Target, the thiamine pyrophosphate-binding protein of Solirubrobacter: MSWQHELADAFVDAGVEVAAWVPDKRLAPIGERLVARGLTLRTLTREEECFGYAAGYRAAGGMPLVLLQCSGLGNSLNAIGSLVIPYGFGFPAVLSMRGTLGERNPSQMPLGRTTAGILDLLGVQPFSLAAGGDAARMARGAVATAEGARVLAPIILESALELT

Starting minibinder: RRRRRRRRERALEVIQKMSLGDARQLAGYLLWTIQRFLDSNGDEDEVDREEAEEAAEDLERLQNSPNFREELADVIARIR

In silico complex, binder last:
């Protein structure tokens, strides 16, 4: 079983009911597995829309998931800073990383280098999934933290993870 | 449904604590989500599309409603 399927299955088992994203090739196997498990996967145009949708779903007491490439964090700062954090809409997110070692597209470098720093400045603690890591434990932990502490719980997919 | 009523109650408790501007921002995001669904050539379930059309109309109408927060909670409770 792939780590993408382990991650997705564990999110479903932990009570995630819906997911939102702007389509991304690195996240597609996760999204496809979530749909195969019966979740609604909302395709949106801008990443900030995913956080707004998730905030609404969370306000009603459900548990959403957001999938995004790290560059989408940039257009999501206002939704995260003005809605998600102040009102304690806690839910997990999965970030695919660009702009790390080996990145050849210069347009991906600024946010790739700064993702962790931006999250730190917002007071959001990320959790990294490395190659060989326990994807199921990571998904369960992120949901538990998001629910219990009422925080955004982002899982960062390290670049080397895609080789496994 | 009992699940929908519970979701409305939870949403209203949250919305009542939000500033009006933030609640309007949330309503705007929800309208975008519904519009994306309605613009797709998605599933053939006419009930889902009718519910989405009603929710979009409600979100547009509630912008000037004296019952903005209650109406927003009703829409949030229907979101899937």
């Amino acid at each position: 079983m792939s780590w993408q399927h382990e991650l997705a299955d564990a999110f479903v088992d932990a009570g995630v009911e819906v997911a939102a994203w702007v389509p991304d090739k690195r996240l597609a196997p996760i999204g496809e597995r979530l749909v195969a498990r019966g979740l609604t996967l909302r395709t949106l145009t801008r990443e900030e829309e995913c956080f707004g949708y998730a905030a609404g779903y969370r306000a009603a007491g459900g548990m959403p998931l957001v999938l995004l490439q790290c560059s989408g964090l940039g257009n999501s700062l206002n939704a995260i800073g003005s809605l998600v954090i102040p009102y304690g809409f806690g839910f997990p997110a999965v970030l695919s990383m660009r702009g790390t070692l080996g990145e050849r597209n210069p347009s991906q470098m600024p946010l790739g280098r700064t993702t962790a720093g931006i999250l730190d400045l917002l007071g959001v603690q990320p959790f990294s999934l490395a190659a060989g890591g326990d994807a199921a434990r990571m998904a369960r932990g992120a949901v538990a933290t998001a629910e219990g502490a009422r925080v955004l719980a982002p899982i960062i997919l390290e670049s080397a993870l895609e080789l496994t | 449904r009992r699940r929908r009523r519970r979701r409305r109650e939870r949403a209203l408790e949250v919305i009542q604590k939000m500033s009006l501007g933030d609640a309007r921002q949330l309503a705007g995001y929800l309208l975008w989500t519904i519009q994306r669904f309605l613009d797709s050539n998605g599933d053939e379930d006419e009930v889902d599309r009718e519910e989405a059309e009603e929710a979009a109309e409600d979100l547009e109408r509630l912008q000037n409603s004296p019952n903005f927060r209650e109406e927003l909670a009703d829409v949030i409770a229907r979101i899937r």

All structures and binding outcomes here come from computation, not measurement.

## Trial 1

The binder takes three swaps: R to L at position 10, Q to N at 25 and T to Y at 33. R10 rests on target A60, Q25 hydrogen-bonds to target S82 and touches L83, and T33 lies against target L44 and Y53.

The result is predicted to bind about as well as the start, which remains the incumbent. Y33 adds a hydrogen bond to target R42, but the shorter N25 only grazes the surface, and L10 still meets A60. Gain and loss may cancel.

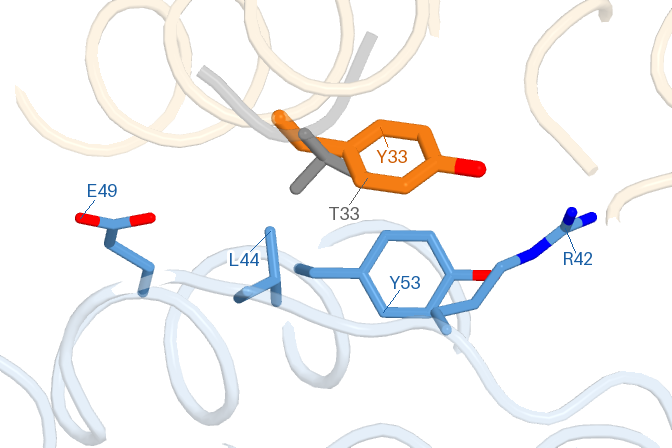
T to Y at 33 beside target R42, L44 and Y53, with the old side chain gray, the new orange and the target blue. These views use one predicted model apiece and draw its polar contacts as dashes; the discussion ignores those that don't recur across predictions.

## Trial 2

The swaps are R to K at position 10, D to H at 22 and T to A at 33. Beforehand, R10 touches target A60, D22 hydrogen-bonds to Y87, and T33 meets L44 and Y53.

Predicted binding improves, and this becomes the incumbent. K10 and A33 keep their partners. H22 retains the hydrogen bond and also leans on target S82 and L83. A ring that can both pack and hydrogen-bond plausibly suits this partly polar patch, though no swap is tested alone.

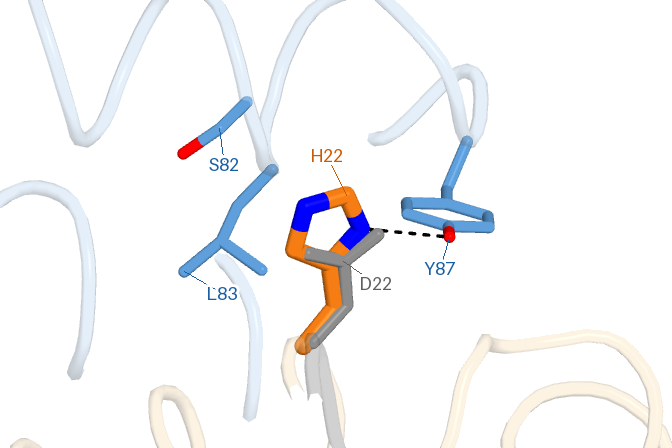
D to H at 22, with target S82, L83 and Y87.

## Trial 3

Here we try K to I at position 10, A to V at 11, H to P at 22 and L to M at 26. K10 touches target A60, A11 makes a backbone hydrogen bond with A59, H22 engages S82, L83 and Y87, and L26 covers A55 and G56.

In the prediction, these swaps hurt badly, and the incumbent stays. No reliable complex emerges, so the cause is uncertain. Proline is one suspect, since it cannot reproduce histidine's hydrogen bond and can disturb a helix.

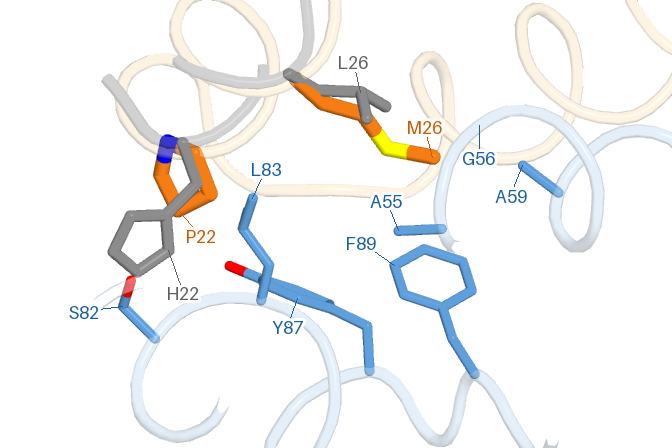
L to M at 26 and H to P at 22, overlaid on the earlier pose near target A55, L83 and Y87.

## Trial 4

The swaps are S to R at position 19, S to N at 40 and I to L at 79. S19 hydrogen-bonds through its backbone to target Y87, S40 has no steady partner, and I79 only brushes target Y57.

Predicted binding moves upward, giving a new incumbent. R19 keeps the backbone bond. N40 reaches the backbone of target T43, L79 settles on target G56 and Y57, and binder F37 now meets target R42 and L44. The gain probably reflects previously idle positions joining the interface.

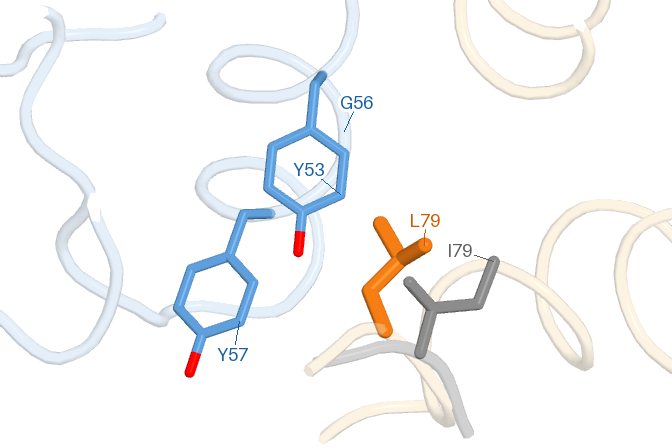
I to L at 79, with target Y53, G56 and Y57.

## Trial 5

We swap R to I at position 19, H to N at 22, L to E at 26 and W to L at 32. R19 and H22 hydrogen-bond to target Y87, L26 sits on A55 and L83, and W32 lies against E49.

The model expects binding to fall sharply, and the swaps are dropped. It cannot place the binder with confidence. E26 would put a charge against nonpolar side chains, a likely cost, although the other swaps may contribute.

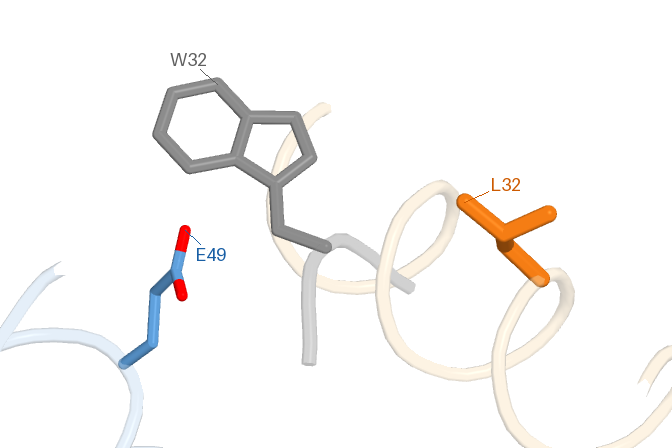
W to L at 32, overlaid on the earlier pose beside target E49.

## Trial 6

The swaps are A to L at position 33, F to L at 37 and L to R at 79. A33 and F37 share target L44 and Y53, F37 also touches R42, and L79 covers G56 and Y57.

This makes a far poorer predicted binder, so the incumbent stands. There is no trustworthy pose to inspect. R79 may suit its nonpolar contacts poorly. Bulk at 33 is not a sufficient explanation, because tyrosine was accommodated there in trial 1.

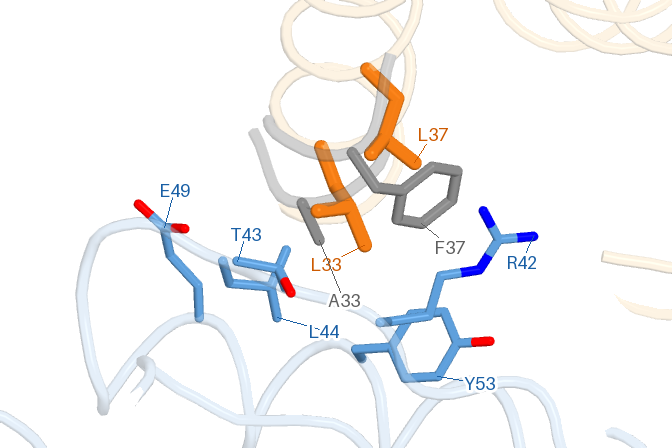
A to L at 33 and F to L at 37, with target R42, L44 and Y53.

## Trial 7

Now come Y to R at position 29, L to Y at 79 and R to Y at 80. Y29 hydrogen-bonds to target E48 and lies across G52, A79 and L83. L79 covers target G56 and Y57, while the backbone of R80 bonds to R42 and Y53.

Predicted binding deteriorates greatly, and nothing is kept. R29 forms a salt bridge with target E48 and a hydrogen bond to N78, but leaves L83. Y79 shifts to target Y53, and Y80 takes over G56 and Y57 while losing R42. A salt bridge may be poor compensation for a well-seated ring.

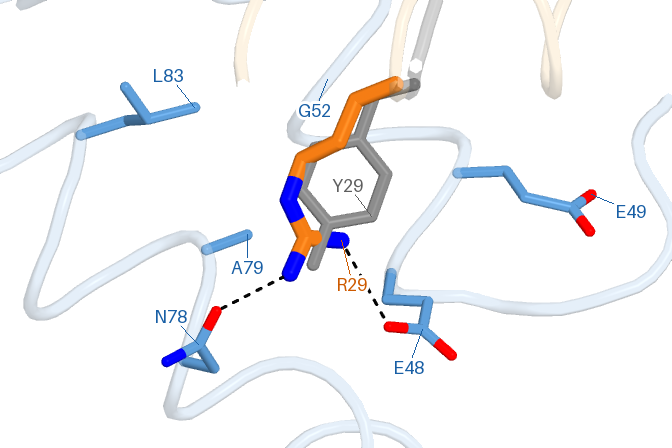
Y to R at 29, with target E48, N78 and L83.

## Trial 8

The swaps are R to S at position 19, Q to E at 25, R to S at 36 and A to H at 52. R19 bonds through its backbone to target Y87, Q25 meets S82 and L83, R36 lies on L44 and T45, and A52 has no steady contact.

The combination seems to help predicted binding and becomes the incumbent. E25 hydrogen-bonds to target N78 and S82, and S36 to T45 and E49. S19 keeps the backbone bond, while H52 barely reaches target R42. Well-matched polar groups at 25 and 36 are a plausible source of the gain.

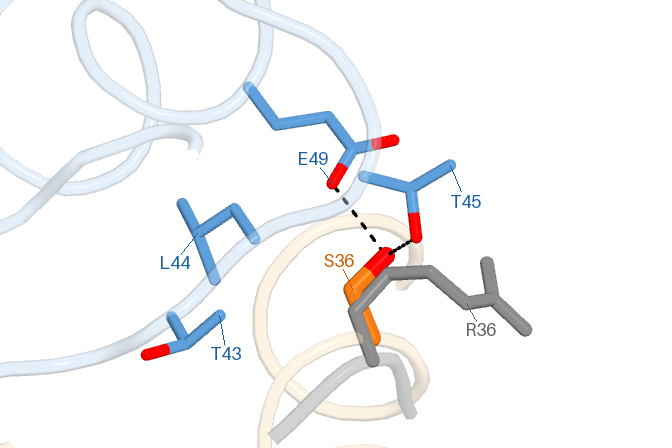
R to S at 36, with target L44, T45 and E49.

## Trial 9

We try K to E at position 17, E to R at 25 and L to V at 26. K17 grazes target Y87, E25 bonds to N78 and S82, and L26 spans A55 and L83.

The predicted direction is steeply downward, so the incumbent stays. E17 finds no partner, R25 keeps target S82 but loses N78, and the shorter V26 misses A55. Binder S19 also loses its bond to Y87. This end of the interface appears to loosen.

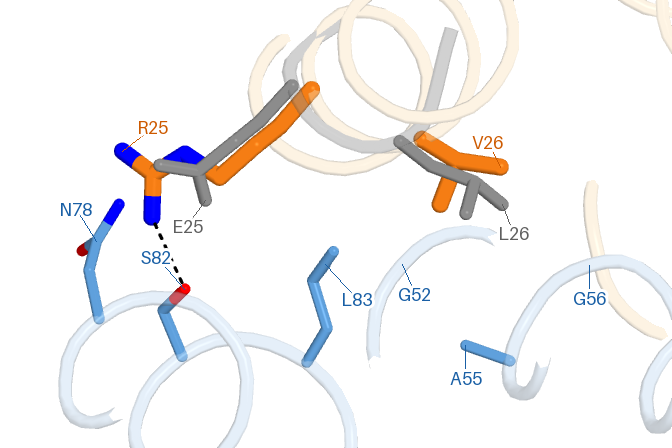
E to R at 25 and L to V at 26, with target A55, N78, S82 and L83.

## Trial 10

The swaps are R to N at position 3, K to Y at 10, E to H at 25 and Y to M at 29. R3 forms a salt bridge with target E17, and K10 touches A60. E25 bonds to target N78 and S82, and Y29 to E48 and N78.

The model expects binding to fall, and the incumbent is retained. Y10 spreads over target A59, A60 and G61, but N3, H25 and M29 lose all those polar bonds. M29 also leaves target A79 and L83. These losses probably outweigh the added packing.

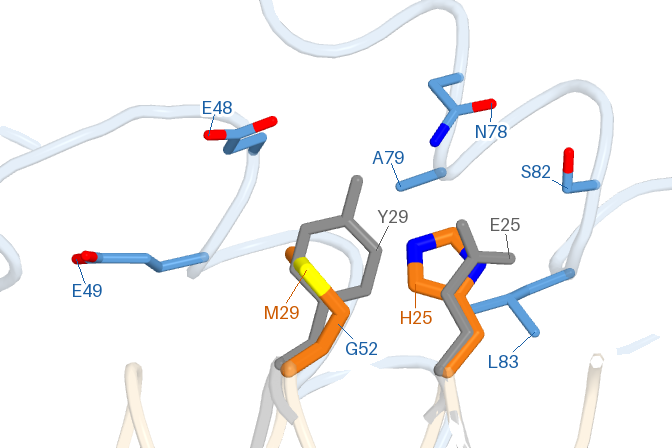
Y to M at 29 and E to H at 25, with target E48, N78 and S82.

## Trial 11

Next are W to S at position 32, F to D at 37 and E to R at 54. W32 lies along target R46, E48 and E49, hydrogen-bonding to E49. F37 covers target R42, L44 and Y53, and E54 has no steady contact.

The variant is predicted to be a roughly equivalent binder, and is not adopted. S32 preserves the E49 bond, D37 forms a salt bridge with target R42, and R54 remains unengaged. Polar contacts apparently can offset the loss of these two rings.

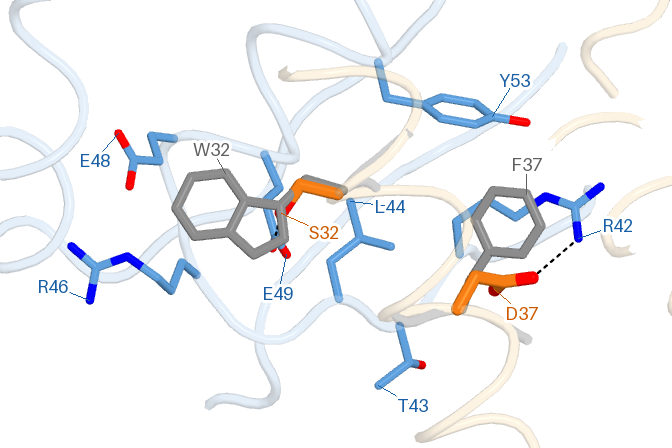
F to D at 37 and W to S at 32, with target R42 and E49.

## Trial 12

The swaps are R to L at position 7, M to Y at 18 and W to M at 32. R7 rests on target Y57 and A60, M18 on Y87, and W32 on R46, E48 and E49.

Predicted binding deteriorates severely, leaving the incumbent in place. With no dependable pose, we can only speculate. Unlike tryptophan or serine, M32 has no side-chain donor for target E49.

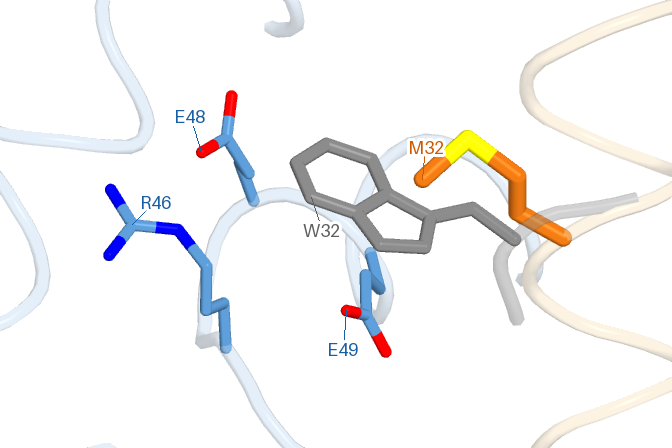
W to M at 32, overlaid on the earlier pose near target R46, E48 and E49.

## Trial 13

We swap W to F at position 32, A to K at 33 and F to V at 37. W32 bonds to target E49, A33 touches L44 and E49, and F37 covers R42, L44 and Y53.

These swaps seem to hurt predicted binding greatly and are discarded. None of the new residues holds a steady contact, and binder L26 and L30 lose target A55 and Y53. Such widespread loss suggests that the helix carrying them no longer seats in its old place.

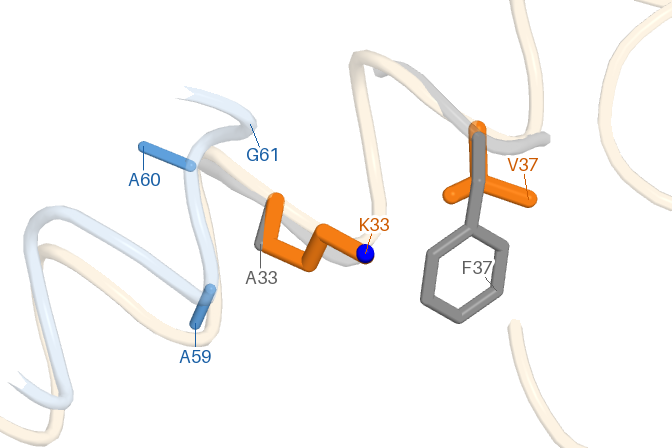
A to K at 33 and F to V at 37, with the old binder overlaid on the new pose and target A59, A60 and G61 drawn.

## Trial 14

The swaps are R to W at position 3, Y to F at 29 and F to E at 37. R3 pairs with target E17, Y29 bonds to E48 and N78, and F37 covers R42, L44 and Y53.

Predicted binding heads sharply downward, and the incumbent stays. F29 keeps tyrosine's packing but lacks the hydroxyl for its hydrogen bonds, and W3 loses the salt bridge. E37 pairs with target R42, as D37 did in a tolerated variant, so suspicion falls more on positions 3 and 29.

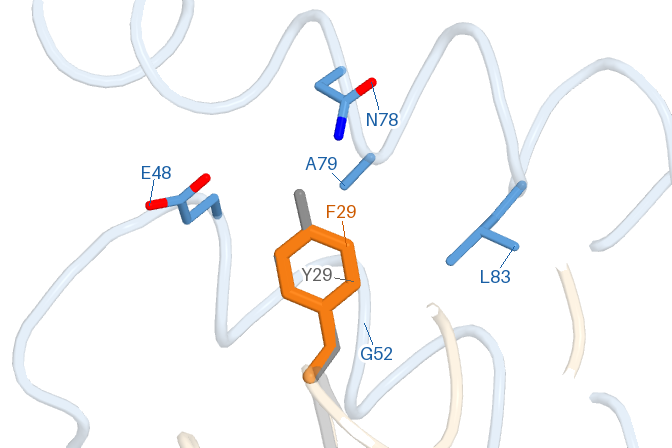
Y to F at 29, with target E48, N78 and L83.

## Trial 15

Here we try V to W at position 14, E to Y at 25, F to L at 37 and N to Y at 40. V14 touches target A59 and F89, E25 bonds to N78 and S82, F37 covers R42, L44 and Y53, and N40 bonds to the T43 backbone.

The model expects binding to fall a long way, so the swaps are rejected. W14 additionally reaches target G88 and R150. However, Y25 and Y40 lose the hydrogen bonds to target S82 and T43, and L37 leaves Y53. Larger side chains apparently do not make up for these losses.

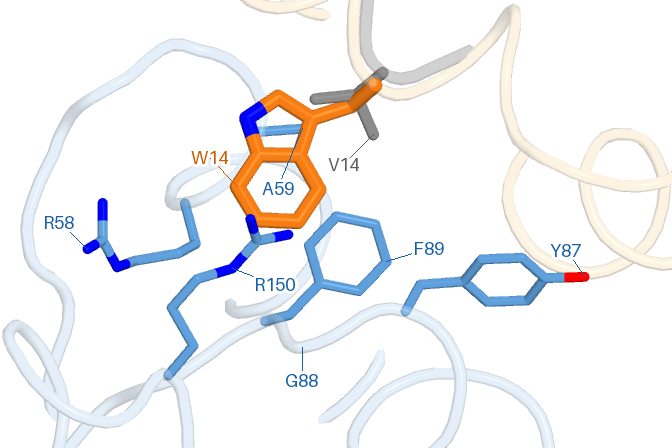
V to W at 14, with target A59, G88, F89 and R150.

## What the predictions favor

The best design, from trial 8, is predicted to bind far better than the start: RRRRRRRREKALEVIQKMSLGHARELAGYLLWAIQSFLDNNGDEDEVDREEHEEAAEDLERLQNSPNFREELADVIARLR

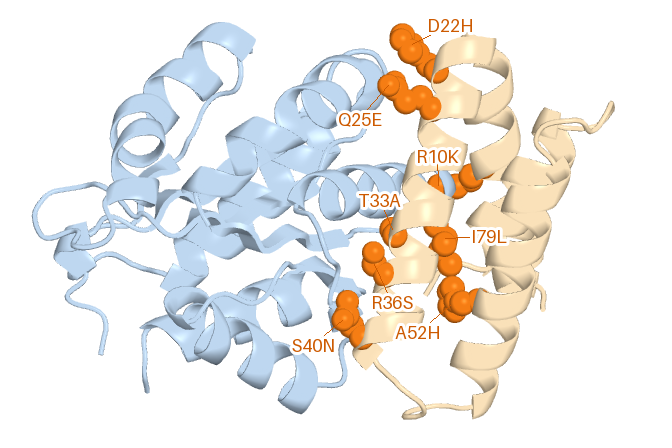
The final complex, with the target pale blue, the binder pale orange and side chains differing from the start as orange spheres.

Because the swaps came in groups, each preference is an inference. The predictions favor a central binder helix that combines packing with hydrogen bonds: histidine at 22 for target Y87, glutamate at 25 for N78 and S82, leucine at 26 for A55 and L83, and tyrosine at 29 for E48, N78 and the neighbouring nonpolar surface.

Further along, they favor hydrogen-bond donors at 32 and 36 for target E49, and asparagine at 40 for the T43 backbone. Phenylalanine suits 37, though aspartate is tolerated in one combination. At the edges, they favor arginine at 3 for target E17, leucine at 79 for G56 and Y57, and binder backbone bonds from 11, 19 and 80.

They argue against replacing binder L26 or Y29, putting a side chain without a donor at 32, or trading established hydrogen bonds for bulk.